Edits to a minibinder against a NIPSNAP domain-containing protein

The target is a NIPSNAP domain-containing protein from Gammaproteobacteria.

Target sequence: MIDELREYQFTTQAWEKYWGLFESLCLPIRGDEYGKLQGMWQERVGDKVTFRHIWRYDSLDERARLRGELIKVDAWRESFLPQAAPQVSKQFLQVLTPKLETNLDSLAPVRYLHVYRCPTGKAGAVIQQISTAIAQERVQVCGLWATEFSDPNQVVVMGPNAEAPPVDIQSSLVIETRTLKPLGIQAA

Starting binder sequence: MSEEDKLIDEILKELKKKGFTGMNAEVVRKFIYQEYGGPEKIIDYFLNNPEEAADKFIKFLDKF

Modelled complex:
């Protein structure tokens, strides 16, 4: 089972058009048939909007199969892509392995993203320390992922607190924290 | 008609042959600028190989 994290960047005007298309076309076309949506978030810094969304697949092979089927859907190919693709300034796609049981309800209210840039070979230790802290109820975490691509030394955490879960790793560890705005979901 | 516009038209023609009939100049131009930084480095090659250009465009769509 893998989670694909998609990060798209926009100007404000391009974002408003893209989000309209995503909500009116992308979501209805995909439903739960072309990957399972795990959450959608906006981050705004000045005129730059970053849209983050996570889709779950059983495997990379299944992702490839389902995306091959998606391109055959007329509305996706003829309506969504031609209008939506030009709006995106930059995009980054990452393949993650979830280390917690998560779903749309547990991830939808998340306000913070913490990205750990680990020294080579230390991502496993970071994941283990965070997992232990969760089991001991010392931290609140909604999502924890290992990164398969493109940076295996990256650990991704989502949670309700601005403070990243502490880890005991050498000083070369960098933690990047982002403030997220949940999008388009009435959390159940 | 500029060479960029000519390339876009050739790519659109090949896309129609492949069942991609709703594509437009805006999205093809996005492909050229996002993947190659503009037409300058690729225009001669793609004008001589428009089927390959269309195949690369279709692969580019998988990013979305």
């Amino acid at each position: 089972m893998i989670d694909e994290l998609r990060e798209y960047q926009f100007t404000t005007q391009a974002w408003e058009k893209y989000w309209g298309l995503f909500e009116s076309l992308c979501l209805p076309i995909r439903g739960d048939e072309y990957g399972k949506l795990q959450g959608m978030w906006q981050e705004r810094v000045g005129d730059k909007v970053t849209f983050r969304h996570i889709w779950r697949y059983d495997s990379l092979d299944e992702r490839a199969r389902l995306r091959g089927e998606l391109i055959k859907v007329d509305a996706w190919r003829e309506s969504f892509l031609p209008q939506a693709a030009p709006q995106v300034s930059k995009q980054f796609l990452q393949v993650l392995t979830p280390k917690l049981e998560t779903n749309l309800d547990s991830l939808a209210p998340v306000r913070y993203l913490h990205v750990y840039r680990c020294p080579t070979g230390k991502a496993g230790a970071v994941i283990q320390q965070i997992s232990t802290a969760i089991a001991q109820e010392r931290v609140q975490v909604c999502g924890l992922w290992a990164t398969e691509f493109s940076d295996p030394n990256q650990v991704v955490v989502m949670g309700p607190n601005a403070e990243a879960p502490p880890v005991d790793i050498q000083s070369s560890l960098v933690i990047e924290t982002r403030t997220l705005k949940p999008l388009g979901i009435q959390a159940a | 008609m500029s060479e960029e516009d000519k390339l876009i038209d050739e790519i659109l023609k090949e896309l129609k042959k492949k069942g991609f009939t709703g594509m437009n100049a805006e999205v093809v131009r996005k492909f050229i600028y996002q993947e190659y930084g503009g037409p300058e480095k690729i225009i001669d090659y793609f004008l001589n190989n428009p089927e390959e250009a269309a195949d690369k465009f279709i692969k580019f769509l998988d990013k979305f």

All structures and binding effects described here are predicted by computation, and none is measured.

1. V27->A shortens a side chain in the binder's second helix that rests against target P86. The binder bearing this edit is predicted to underperform the working design, which remains the starting sequence. A27 only grazes P86, so the likely cost is lost nonpolar contact with the proline ring.

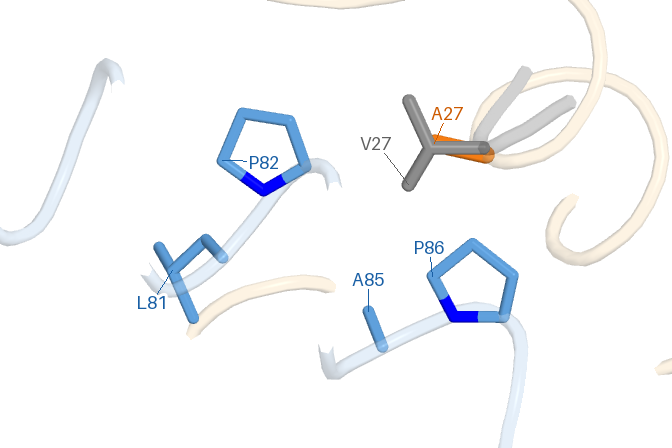
V27->A near target L81, P82, A85 and P86, with the old side chain gray, the new one orange and target residues blue. Only one of the repeated predictions is pictured each time, with dashes for its possible hydrogen bonds; the text follows the consensus of the predictions, so the two can differ.

2. E26->M + Q34->E + D62->N + F64->W alters several contacts. Binder E26 lies against target P86, Q34 hydrogen-bonds to target Q91, D62 forms a salt bridge with target R67, and F64 covers target A85, V88 and Q91. These edits are predicted to leave a far poorer binder than the working design. The variant cannot be placed reliably on the target. Neutralizing D62 may contribute, but no edit is isolated.

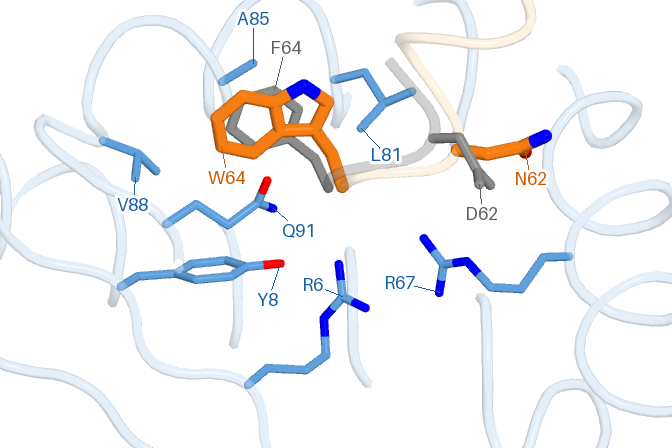
F64->W and D62->N near target R6, Y8, R67, L81, A85, V88 and Q91.

3. G22->E + N24->Y + E26->D + F64->A replaces binder G22, whose backbone hydrogen-bonds to target E78, and N24, which brushes target P82, along with E26 and F64. In the model, the mutant should bind far less avidly than the working design. Y24 gains contact with target R77, L81 and P82, but E22 and D26 make no lasting contact, and binder T21 loses its bonds to target E78. A64 offers only a backbone bond to target Y8. Losing the phenyl ring and placing an acid near E78 are both plausible costs.

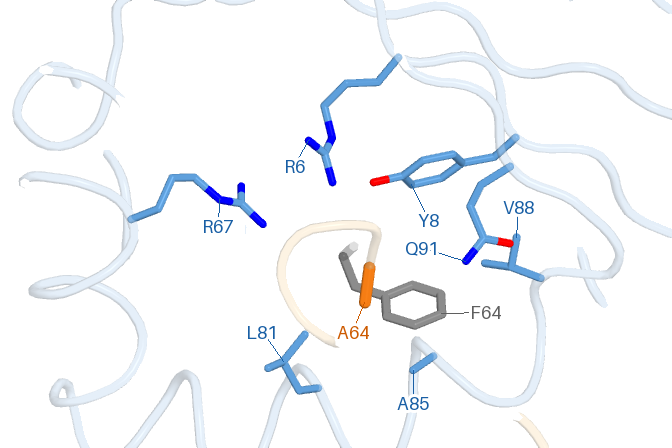
F64->A near target R6, Y8, R67, L81, A85, V88 and Q91.

4. F20->V + K63->P changes binder F20, which leans on target I71 and R77, and binder K63, whose backbone hydrogen-bonds to target R6, Y8 and Q91. The variant's predicted affinity sinks far below that of the working design. No dependable binding arrangement emerges. Valine has less reach than phenylalanine, and proline constrains the backbone and lacks an amide hydrogen, so either edit could be responsible.

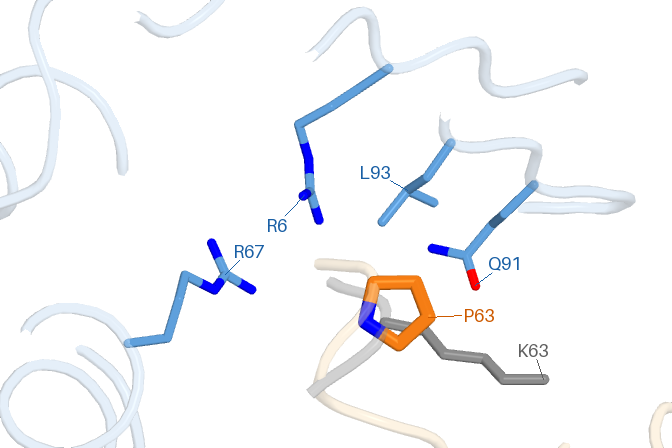
K63->P near target R6, R67, Q91 and L93.

5. F20->M + M23->G + K30->R + K63->R revisits binder F20 and K63. It also changes M23, which touches target R77 and P82, and K30, which lies over target A85 and P86 and hydrogen-bonds to the target V88 backbone. Computed affinity stands far below that of the working design. The variant's position is uncertain. Both arginines preserve charge, but losing the F20 ring and M23 side chain may strip too much nonpolar surface from the binder's loop.

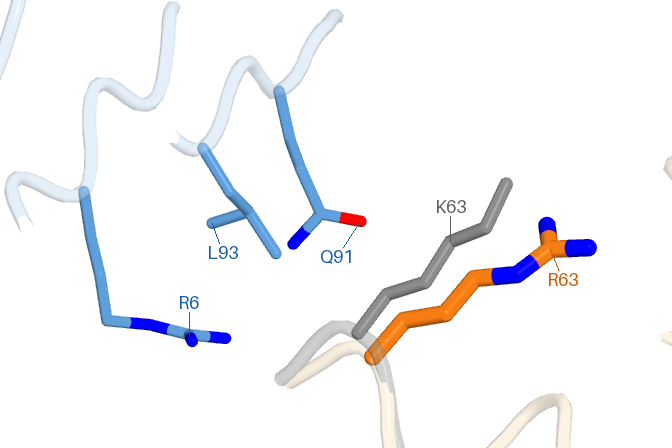
K63->R near target R6, Q91 and L93.

6. K30->V replaces the binder lysine that reaches target A85, P86 and V88. The binder bearing it is predicted to outperform the working design and takes its place. V30 keeps only the P86 contact. In the loop, binder M23 gains target L81 and T21 bonds to target R77, while G19, T21 and G22 give up their earlier backbone bonds to target R77 or E78. The gain may reflect this resettling as much as valine's fit against proline.

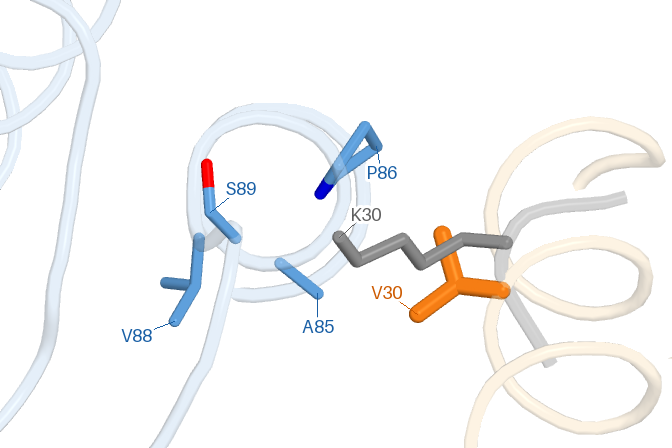
K30->V near target A85, P86, V88 and S89.

7. M23->F + Q34->A changes binder M23, now against target R77, L81 and P82, and Q34, now bonded to the target V88 backbone. The pair is predicted to leave a far poorer binder than the working design. The model offers no trustworthy complex. A rigid ring may fit less well than flexible methionine, and alanine cannot make glutamine's side-chain hydrogen bond.

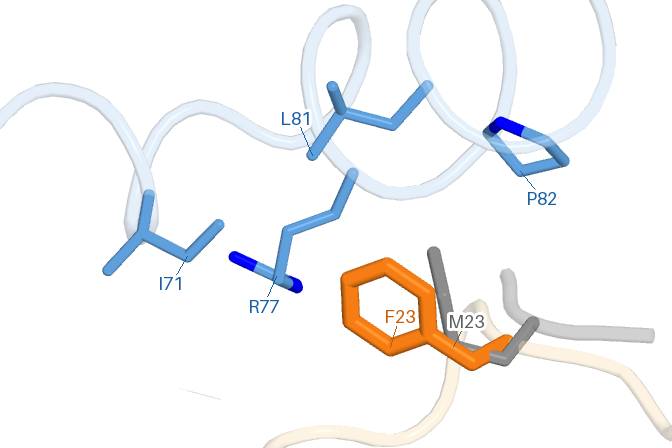
M23->F near target I71, R77, L81 and P82.

8. G19->L + G22->P + E26->D + Q34->N replaces binder G19, now without lasting target contact, and G22, which skims target R77, E78 and P82. It also shortens the side chains reaching target P86 and V88. By prediction, this mutant should bind far less avidly than the working design. Its placement is unresolved. Glycines permit backbone angles that other residues resist, so the loop may lose its shape, although the shortened side chains could also matter.

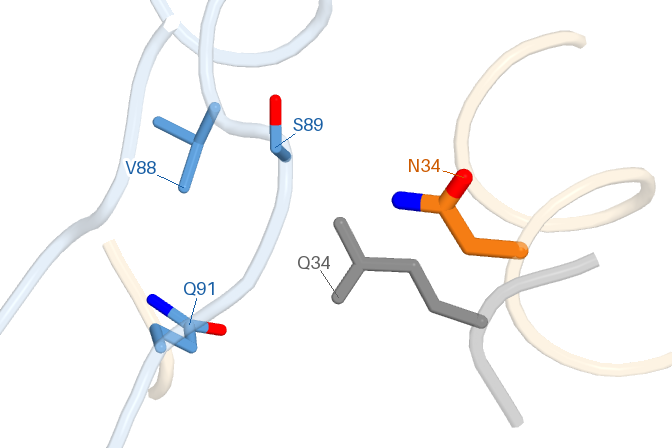
Q34->N near target V88, S89 and Q91.

9. K18->R + A25->S changes residues in the binder's first and second helices, neither in sustained contact with the target. The variant's predicted affinity rises above that of the working design, and both edits are carried forward. R18 and S25 also stay clear of the target, so the contacts do not explain the gain.

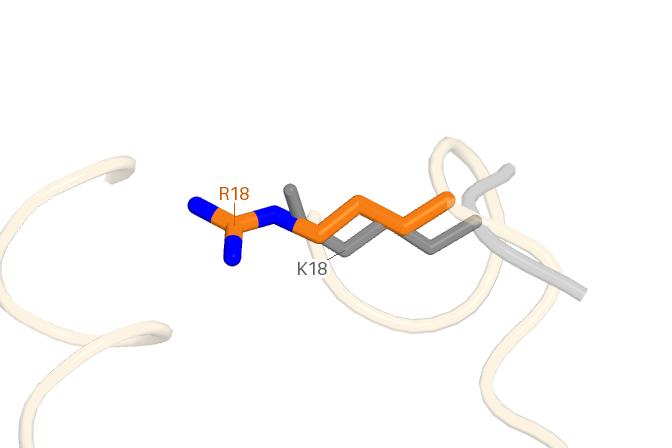
K18->R, with no target residue near enough to be drawn.

10. N24->V + F60->L + L61->Q + D62->A changes binder N24 and F60, which lightly touch target P82 and Q91, respectively. Binder L61 nestles against target I71 and L81, while D62 forms salt bridges with target R63 and R67. Modelled affinity stands far below that of the working design. No reliable complex is predicted. A polar amide on a nonpolar patch and the loss of a paired charge are likely liabilities, though neither is tested alone.

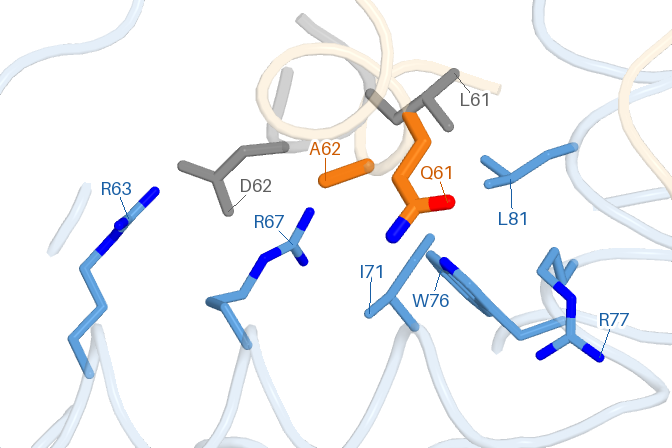
D62->A and L61->Q, laid onto the earlier design's pose, near target R63, R67, I71, W76, R77 and L81.

11. V30->K restores lysine where the binder's valine touches target P86. The binder bearing it is predicted to underperform the working design, so valine stays. K30 regains its bond to the target V88 backbone as binder Q34 loses its own, and binder T21 trades its bonds to target R77 for a backbone bond to E78. This largely reverses the shift in variant 6, suggesting that the valine arrangement suits this sequence background.

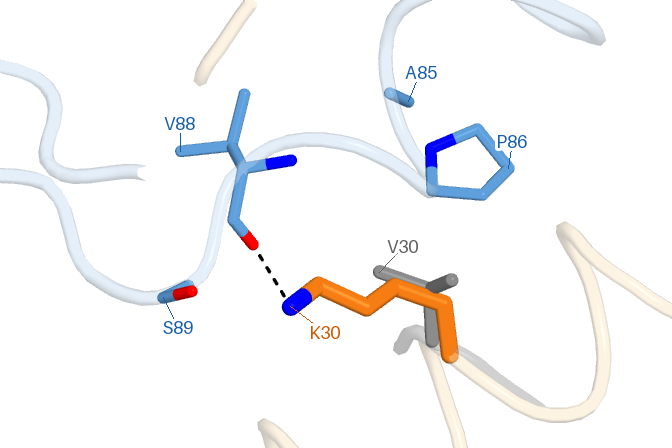
V30->K near target A85, P86, V88 and S89.

12. V30->L + F60->V + L61->I + D62->E changes the binder residues facing target P86, Q91, the I71 and L81 patch, and the R63 and R67 pair. The edits are predicted to leave a far poorer binder than the working design. The variant finds no convincing position on the target. Each edit preserves charge or nonpolar character, which suggests that length and branching matter somewhere in this set.

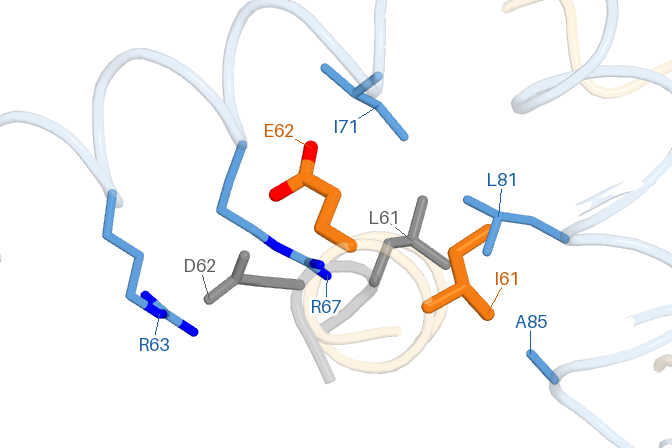
D62->E and L61->I near target R63, R67, I71, L81 and A85.

13. F20->Y + L61->F enlarges binder residues that both touch target I71, with F20 also meeting target R77 and L61 meeting target L81. In the model, the mutant should bind far less avidly than the working design. Its binding geometry remains uncertain. The added hydroxyl or the new ring may crowd the surface around I71.

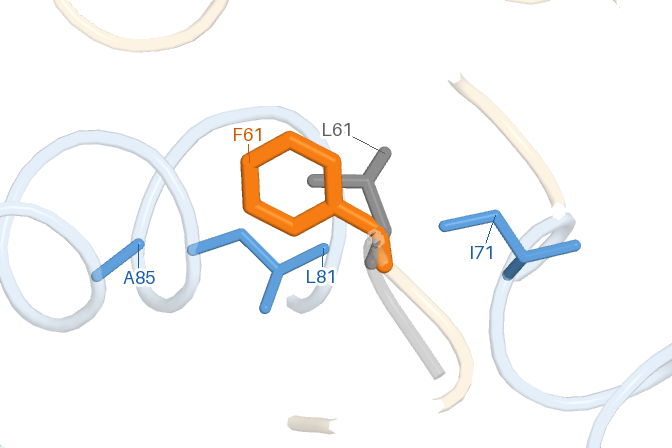
L61->F near target I71, L81 and A85.

14. K63->M + F64->W changes the binder's end. K63 lies against target Q91 and bonds through its backbone to target R6, Y8 and Q91, while F64 covers target L81, A85, V88 and Q91. The variant's predicted affinity sinks far below that of the working design. Both new residues keep those partners, and binder Q34 merely switches from target V88 to Q91. The contacts do not explain so large a loss.

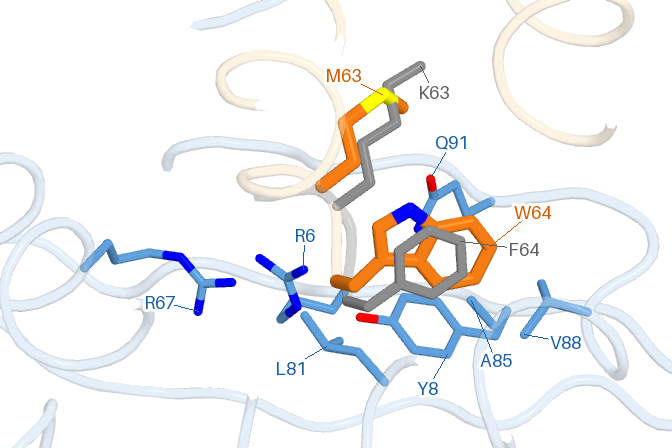
F64->W and K63->M near target R6, Y8, R67, L81, A85, V88 and Q91.

15. D9->N + V30->K + F60->W + K63->Y changes binder D9, which has no lasting target contact, V30 at target P86, F60 at the edge of target Q91, and K63, bonded to target R6, Y8 and Q91. Predicted affinity stands above that of the working design, and all these edits are kept. Y63 retains backbone bonds to target R6 and Y8 and lies across Q91 and L93. K30 again reaches target A85 and V88, while N9 and W60 make no sustained contact. Because V30->K alone is unfavorable in variant 11, the other edits probably outweigh or alter its effect. The tyrosine ring is a plausible but unproven contributor.

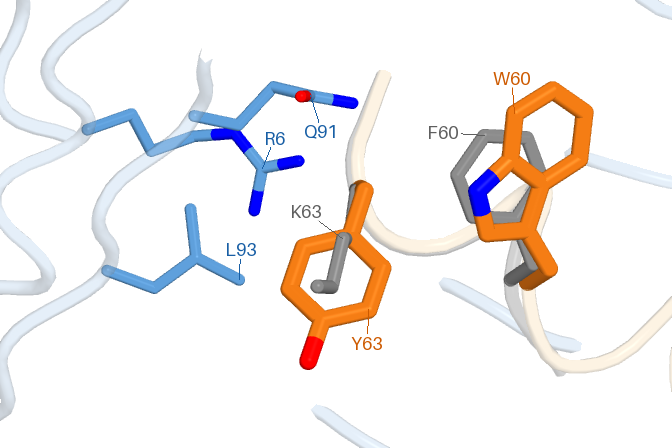
K63->Y and F60->W near target R6, Q91 and L93.

Variant 15 is the best design overall, predicted to bind far better than the start and with a confidently modelled interface. Its net changes are D9->N + K18->R + A25->S + F60->W + K63->Y.

Final binder sequence: MSEEDKLINEILKELKKRGFTGMNSEVVRKFIYQEYGGPEKIIDYFLNNPEEAADKFIKWLDYF

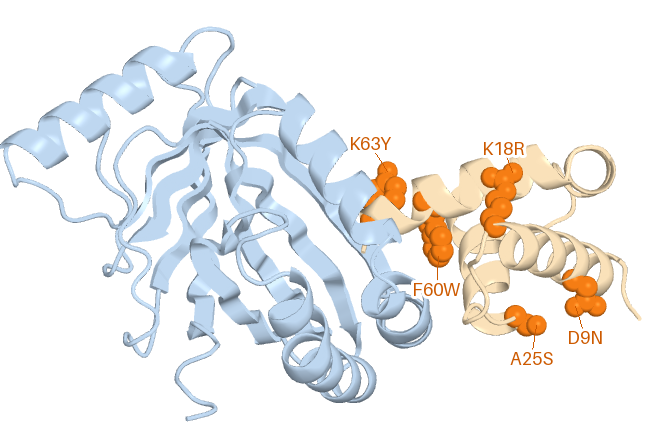
The final complex, with the target pale blue, the binder pale orange and side chains that differ from the start as orange spheres.

The predictions favor nonpolar cover for the target's helical surface: binder F20 and L61 at target I71, M23 at target P82, and V27 rather than alanine at target P86. Binder position 30 accepts valine or lysine, depending on the surrounding sequence. The favored loop keeps G19 and G22 around T21, bonding to target R77 and E78, while Q34 supplies an amide for target Q91.

At the binder's end, the predictions favor aspartate at 62 for target R63 and R67, tyrosine at 63 over target Q91 and L93, and phenylalanine at 64 against target A85 and V88, with the backbone free to bond to target R6 and Y8. They disfavor variants that replace the loop glycines, put proline at 63, or alter binder F20, M23, L61, D62 or F64, even conservatively. These cautions all come from combined edits, so the cost at any one position remains uncertain.